User: Which surface of the target does this 90-residue minibinder cover? The target is an antitermination protein from Enterobacterales, possibly a single domain of it.

Target: MLDAKYQLTSGIVRLSQADEWESARKEWQLDHIYKTARPMSCLCGHTPISNVCVLKNRLNKITTSVGNCCVKKFMGMPSDAIFNAVNRVAKDDSKSANIHTLRLALEKRIITQWEFDFYSDTMNKRKLTPKQVATRKRINQKLGQLMKEVN

Starting binder: MSERERKRKIIEAGFAQLLSGIASLKEASGKDEAPEEKLAEAMEVFLEMLEKNLGEGSAPDIRALLKAARESPSAFLAGVKELIRREREQ

The predicted pose of the binder on its target:
């Protein structure tokens, strides 16, 4: 049985322009994530994966599915940050998400460009006005759709 | 990478993932066959991946696989294998 690292790296290289891992891995970016009960398989061979990361190649535009665990371990992408932020703001809608989660929500048109800019400009402030707090809570409630729509 | 090579690699990678999913479904059920609904879902996931990656020029191939899926899972899998064989010939 081949280990997950070998299976993942071989699969990534096979789908890449480059023919060796260090160059090939740089061609890929996190496109989106979702949770699913469907029988999804990771490129590493692990099945089923429930926390799915879809990767997109910048050069040839191919997409492929990889489990969150493998993306974290072998590709160093911010998938955990996105899953954690969605969970965090679902539990407490006054909390702050992160830029990676906001970018994904904007891409999926769950939030508007204005909401992205507002949140980005305010996420690290120590104090928010009551109006700003209300706006953050409204946006955080929209971010909950990532858990419902990413399946 | 040529367009034919790109297409072949996408189909091959997706098919390997489909076969892994089917094997996992059989193991989880403890049966020789995957549950019918879960098998249909796995086939749908594979087709979605193909539609996402292959573009409009492959629409006839995707339509042929859809027709095969309506006949049976066996016809679908045979159709994917034949598509891979065709794309490997130079």
């Amino acid at each position: 049985m081949l280990d997950a690292k070998y299976q993942l790296t071989s699969g990534i290289v096979r789908l890449s322009q480059a023919d060796e891992w260090e160059s090939a891995r740089k061609e890929w970016q996190l496109d989106h994530i979702y949770k699913t009960a469907r029988p999804m398989s990771c490129l590493c061979g692990h099945t089923p994966i429930s926390n799915v990361c879809v990767l997109k190649n910048r050069l040839n535009k191919i997409t492929t599915s990889v489990g969150n665990c493998c993306v974290k371990k072998f590709m160093g992408m911010p998938s955990d940050a996105i899953f954690n932020a969605v969970n965090r703001v679902a539990k407490d809608d006054s909390k702050s998400a992160n830029i990676h989660t906001l970018r994904l929500a904007l891409e999926k048109r769950i939030i508007t460009q204005w909401e992205f800019d507002f949140y980005s400009d305010t996420m690290n402030k120590r104090k928010l006005t009551p109006k700003q707090v209300a706006t953050r809570k409204r946006i955080n409630q929209k971010l909950g759709q990532l858990m419902k729509e990413v399946n | 990478m040529s367009e034919r090579e790109r297409k072949r690699k996408i189909i091959e990678a997706g098919f390997a993932q489909l076969l892994s999913g089917i094997a996992s479904l059989k193991e989880a059920s403890g049966k020789d066959e995957a549950p019918e609904e879960k098998l249909a879902e796995a086939m749908e996931v594979f087709l979605e991946m193909l539609e996402k990656n292959l573009g409009e020029g492959s629409a006839p191939d995707i339509r042929a696989l859809l027709k095969a899926a309506r006949e049976s899972p066996s016809a679908f899998l045979a159709g994917v294998k034949e598509l891979i064989r065709r794309e490997r010939e130079q």

Model: Two binder helices cover the target's loop from R38 to P48, its strand from K61 to S65, and a helix end at R14 and L15. The first helix reaches all three regions, while the second lies against R38 to M40 and T63. Every structure and outcome here is computed rather than measured.

User: How would binding shift if the binder took on Q17L?

Model: It would probably weaken greatly. Binder Q17, in the first helix, hydrogen-bonds to the backbone of target S41 and S65 and rests against S41 and L43. With leucine, the binder has no reliable placement, plausibly because a hydrocarbon side chain cannot satisfy those backbone groups. The start remains the incumbent, the best design so far.

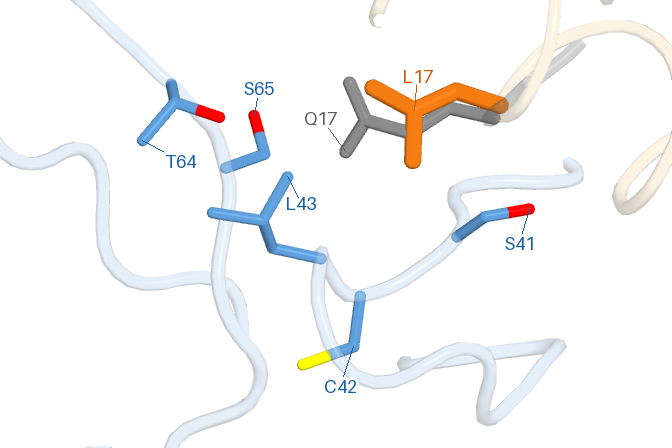
Q17L overlaid on the earlier pose near target S41, L43 and S65, with the old side chain gray, the new one orange and target residues blue. These views use one predicted model apiece and draw its polar contacts as dashes; some don't hold up in repeat predictions, and the text doesn't count them.

User: What happens to affinity when G21Q is introduced?

Model: Predicted affinity holds about steady. This first-helix glycine only grazes target S41 and T47, whereas glutamine hydrogen-bonds to the L43 backbone. The pose shifts: binder R6 and K9 gain contacts, but binder Q17 loses its bonds to target S41, and binder V45 leaves target M40. The gains and losses seem to cancel, and the incumbent stays.

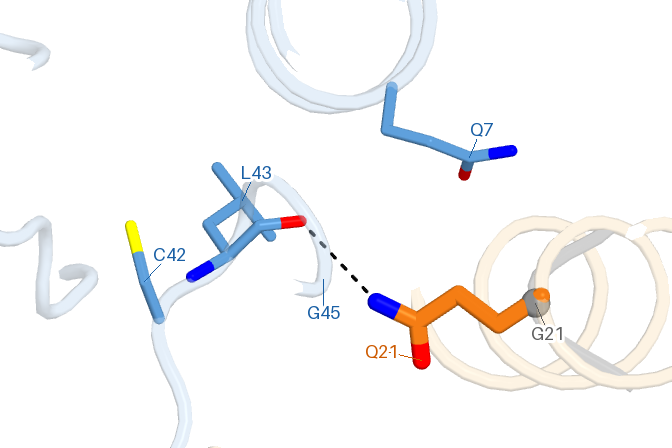
G21Q near target C42, L43 and G45, with the old binder overlaid on the new pose.

User: Is E44W harmful or helpful?

Model: Very harmful, the predictions suggest. Binder E44, in the second helix, only brushes target R38, yet the tryptophan variant finds no convincing pose. Added bulk or the loss of negative charge near the arginine may matter, but so faint a contact leaves the cause open.

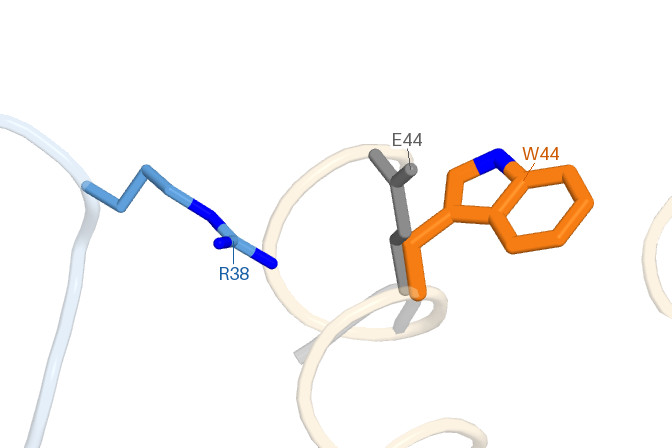
E44W overlaid on the earlier pose beside target R38.

User: Does M1I reduce the binder's affinity?

Model: Yes, it is predicted to. Binder M1 sits in a terminal loop, skimming the target's L15, S16, Q17 and N60. With isoleucine, the binder's placement becomes uncertain, which those marginal contacts do not explain.

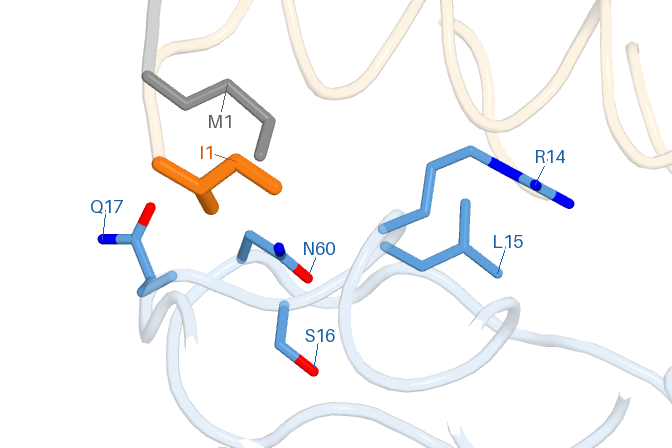
M1I overlaid on the earlier pose near the target's L15, S16, Q17 and N60.

User: Would K38Q make the binder better?

Model: Probably not; it looks worse in the prediction. Binder K38, in the second helix, lies at the fringe of target A37 and P39. Glutamine removes its charge and leaves no dependable pose, for no reason evident in the contacts.

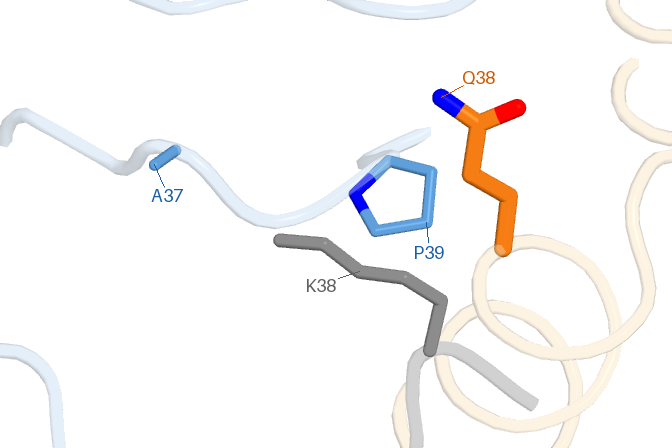
K38Q beside target A37 and P39.

User: Should K9R/K52R go into the affinity-maturation round?

Model: Yes; it seems to boost predicted binding, and it becomes the incumbent. In the first helix, R9 keeps the lysine's hydrogen bond to the target R14 backbone and also leans against that residue. In the second, K52 hardly reaches target H32 and T63, whereas R52 hydrogen-bonds to T63. Arginine's longer reach and broad, flat tip could help at both sites, but this step cannot divide the credit.

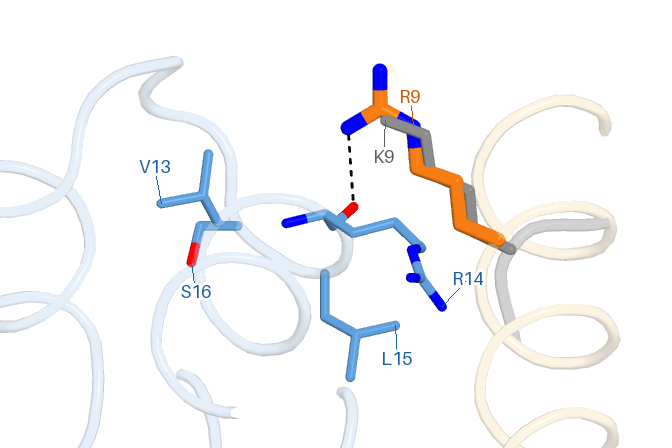
K9R beside target V13, R14, L15 and S16.

User: How would binding shift with A42V/E44D?

Model: It would likely weaken sharply. In the second helix, A42 grazes target P39 and E44 grazes target R38, and neither replacement holds a steady contact. Although binder N53 gains packing against target I62, binder Q17 loses its hold on target L43 and S65, and binder G21 loses the backbone bond it makes to target S41 in the incumbent. Valine and aspartate both suit helices less well, which might disturb the wider interface.

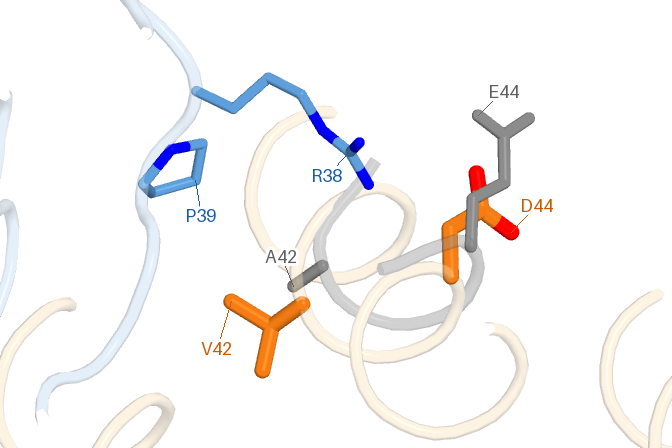
A42V/E44D beside target R38 and P39.

User: What does M49R do to affinity?

Model: Predicted affinity falls. Binder M49, in the second helix, has no lasting target contact, and arginine only skims target M40, S41 and S65. Meanwhile, binder V45 loses its packing against target R38, and binder R52 its bond to target T63. The new charge seems to unsettle its neighbours while offering little itself.

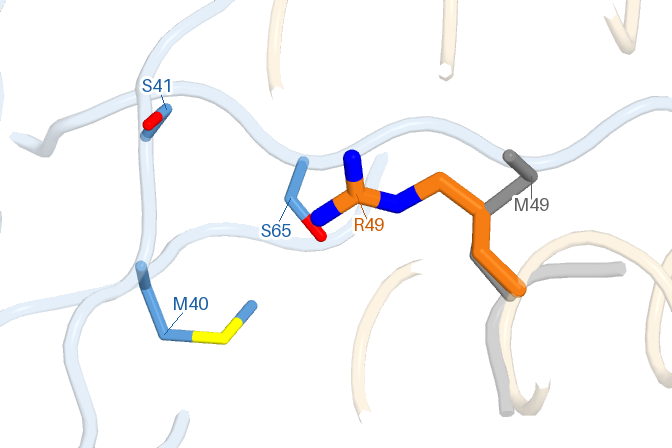
M49R near target M40, S41 and S65.

User: Is Q17S harmful or helpful?

Model: Strongly harmful, by prediction, with no trustworthy pose remaining. Serine is polar, but probably too short to reproduce glutamine's bonds to the target S41 and S65 backbone or its packing against L43. Together with the leucine result, this suggests that the position needs both reach and a polar tip.

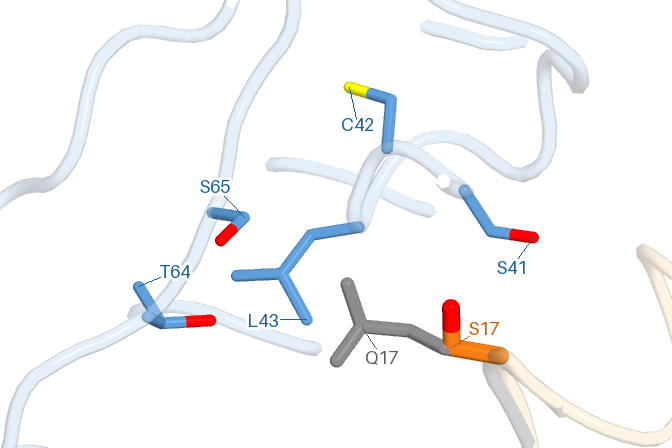
Q17S overlaid on the earlier pose near target S41, L43 and S65.

User: Does S24Y reduce affinity for the target?

Model: No, it raises predicted affinity and joins the incumbent. Binder S24, in the first helix, touches target T47 and hydrogen-bonds to its backbone. Tyrosine gives up that bond but lies against both T47 and P48. Aromatic rings often pair well with proline, and the broader contact probably outweighs the lost bond.

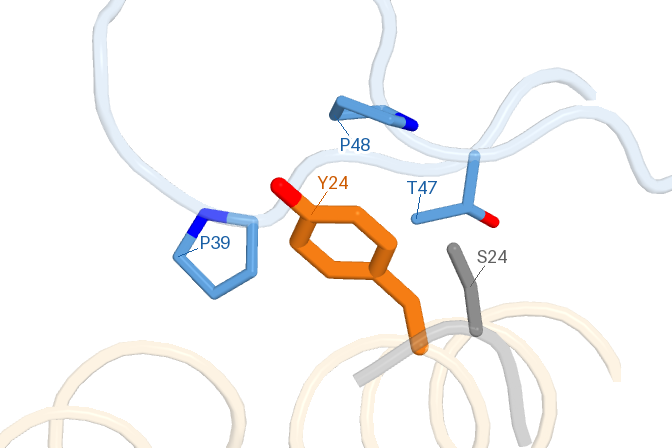
S24Y beside target P39, T47 and P48.

User: Would R9E/G21I improve the binder?

Model: Probably not; it looks far worse, with no reliable modelled pose. Glutamate replaces the arginine that bonds to and rests against target R14. Isoleucine adds branched bulk where the binder backbone hydrogen-bonds to target S41. Either first-helix mutation could be responsible, and this step alone cannot separate them.

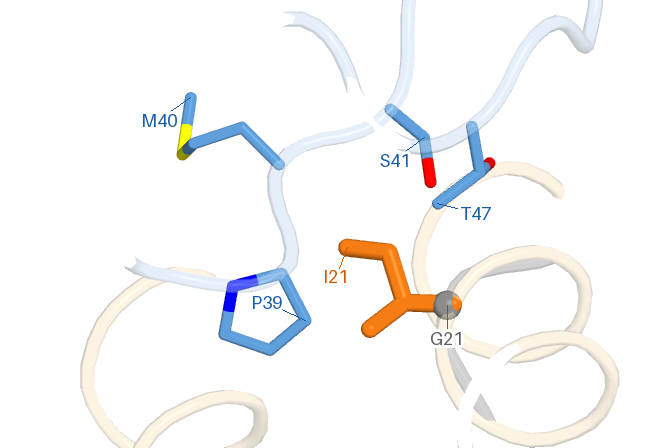
G21I overlaid on the earlier pose near target P39, M40, S41 and T47.

User: Should V45M/N53K go into affinity maturation?

Model: No; it seems to undermine predicted binding severely. In the second helix, V45 nestles against target R38 and M40, while N53 touches target I62 and hydrogen-bonds to both the backbone and side chain of T63. The variant has no settled placement. Lysine cannot copy asparagine's compact donor and acceptor pair, and methionine may crowd the loop, but neither effect is isolated.

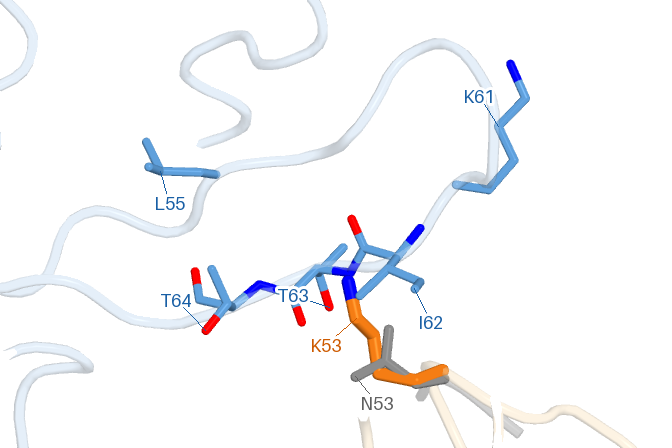
N53K overlaid on the earlier pose near target I62, T63 and T64.

User: How would binding shift with R9E alone?

Model: It would likely weaken greatly. The arginine's backbone bond and packing at target R14 give way to an uncertain pose. Lysine and arginine can both donate a hydrogen bond to a backbone carbonyl, whereas glutamate cannot, which may matter more than having a charge opposite to R14. Since R9E is enough for a large loss, the effect of G21I remains unknown.

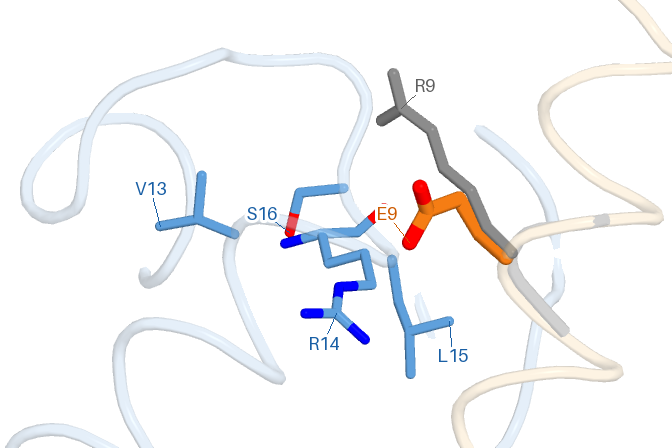
R9E overlaid on the earlier pose near target R14, L15 and S16.

User: What happens to affinity with R6M/G21A?

Model: Predicted affinity rises, and both first-helix mutations enter the incumbent. Binder R6 hydrogen-bonds to the target N60 backbone and touches I62; methionine drops that bond and bridges the hydrophobic L15 and I62. Binder A21 keeps the backbone bond to target S41, and alanine generally steadies a helix better than glycine. Either could supply the gain, which comes despite binder R9 now lying close to the like charge of target R14.

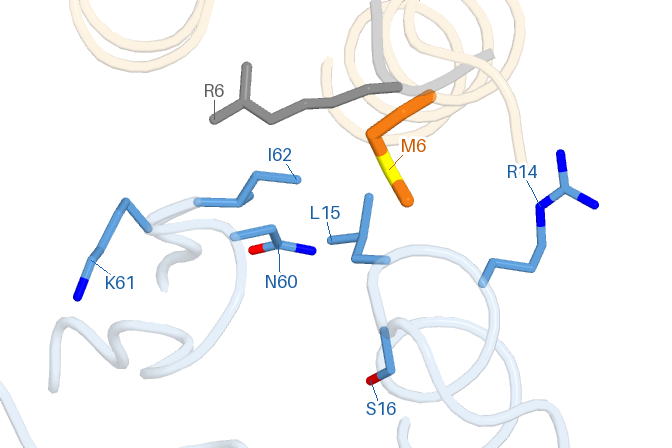
R6M near target L15, N60 and I62.

User: Is I10M/A13W harmful or helpful?

Model: Very harmful, according to the prediction. In the first helix, M10 meets target I62 just as isoleucine does. Binder A13 only brushes target L15 and L43, while tryptophan presses against both and G11, and binder Q17 loses its packing against target C42. The contacts do not readily explain so large a drop, though the bulky ring may strain the fit.

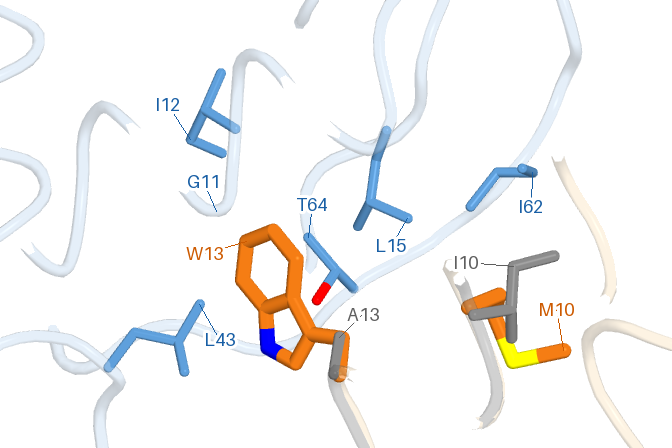
I10M/A13W near target G11, L15, L43 and I62.

User: Does I10W/Q17E reduce affinity?

Model: Yes, a steep reduction is predicted, and no credible pose remains. Tryptophan may be too large where binder I10 meets target I62. Glutamate has the reach of binder Q17 but lacks its amide donor, and would bring a charge up to the target S41 and S65 backbone. That fits the other results at position 17, though the two mutations cannot be judged separately.

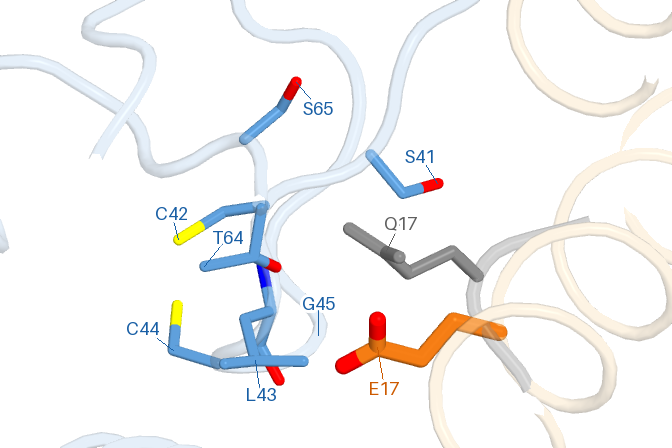
Q17E overlaid on the earlier pose near target S41, C42, L43 and S65.

User: Which design comes out best, and what does this target want from a binder?

Model: The best carries R6M/K9R/G21A/S24Y/K52R. It is predicted to bind far better than the start, with a confidently modelled interface.

Final binder: MSEREMKRRIIEAGFAQLLSAIAYLKEASGKDEAPEEKLAEAMEVFLEMLERNLGEGSAPDIRALLKAARESPSAFLAGVKELIRREREQ

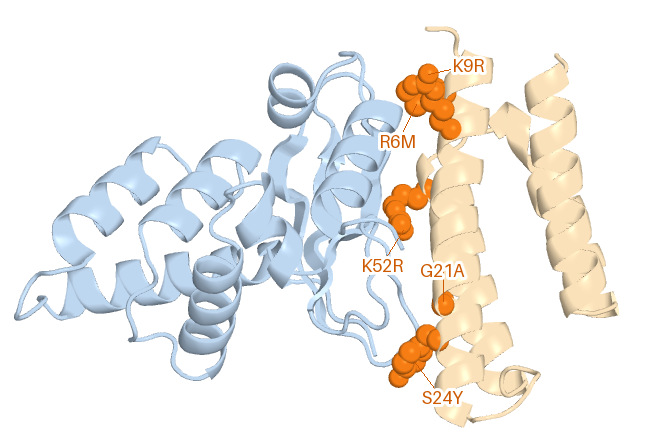
The whole final complex, with the target pale blue, the binder pale orange and the side chains that differ from the start as orange spheres.

The predictions favor polar side chains that reach the target's backbone. On the binder, that means glutamine at 17 for target S41 and S65, a long donor such as arginine at 9 for target R14, and probably asparagine at 53 for target T63, which binder R52 also engages.

Around those bonds, they favor well-fitted packing: binder M6 and I10 at the target's L15 and I62 patch, an aromatic ring at 24 against target T47 and P48, and binder L25, E41 and V45 along target R38 to M40. Alanine fits at 21, and binder E12 and E48 form salt bridges with target R14 and R38, respectively. Of the retained mutations, only S24Y shows its benefit alone; the others are supported as pairs.

The predictions argue against replacing binder Q17, or placing glutamate at 9, tryptophan at 44 or arginine at 49. They also disfavor the paired mutations that add bulk at 10 and 13, and even lightly touching residues such as binder M1 and K38 cannot be assumed free to change.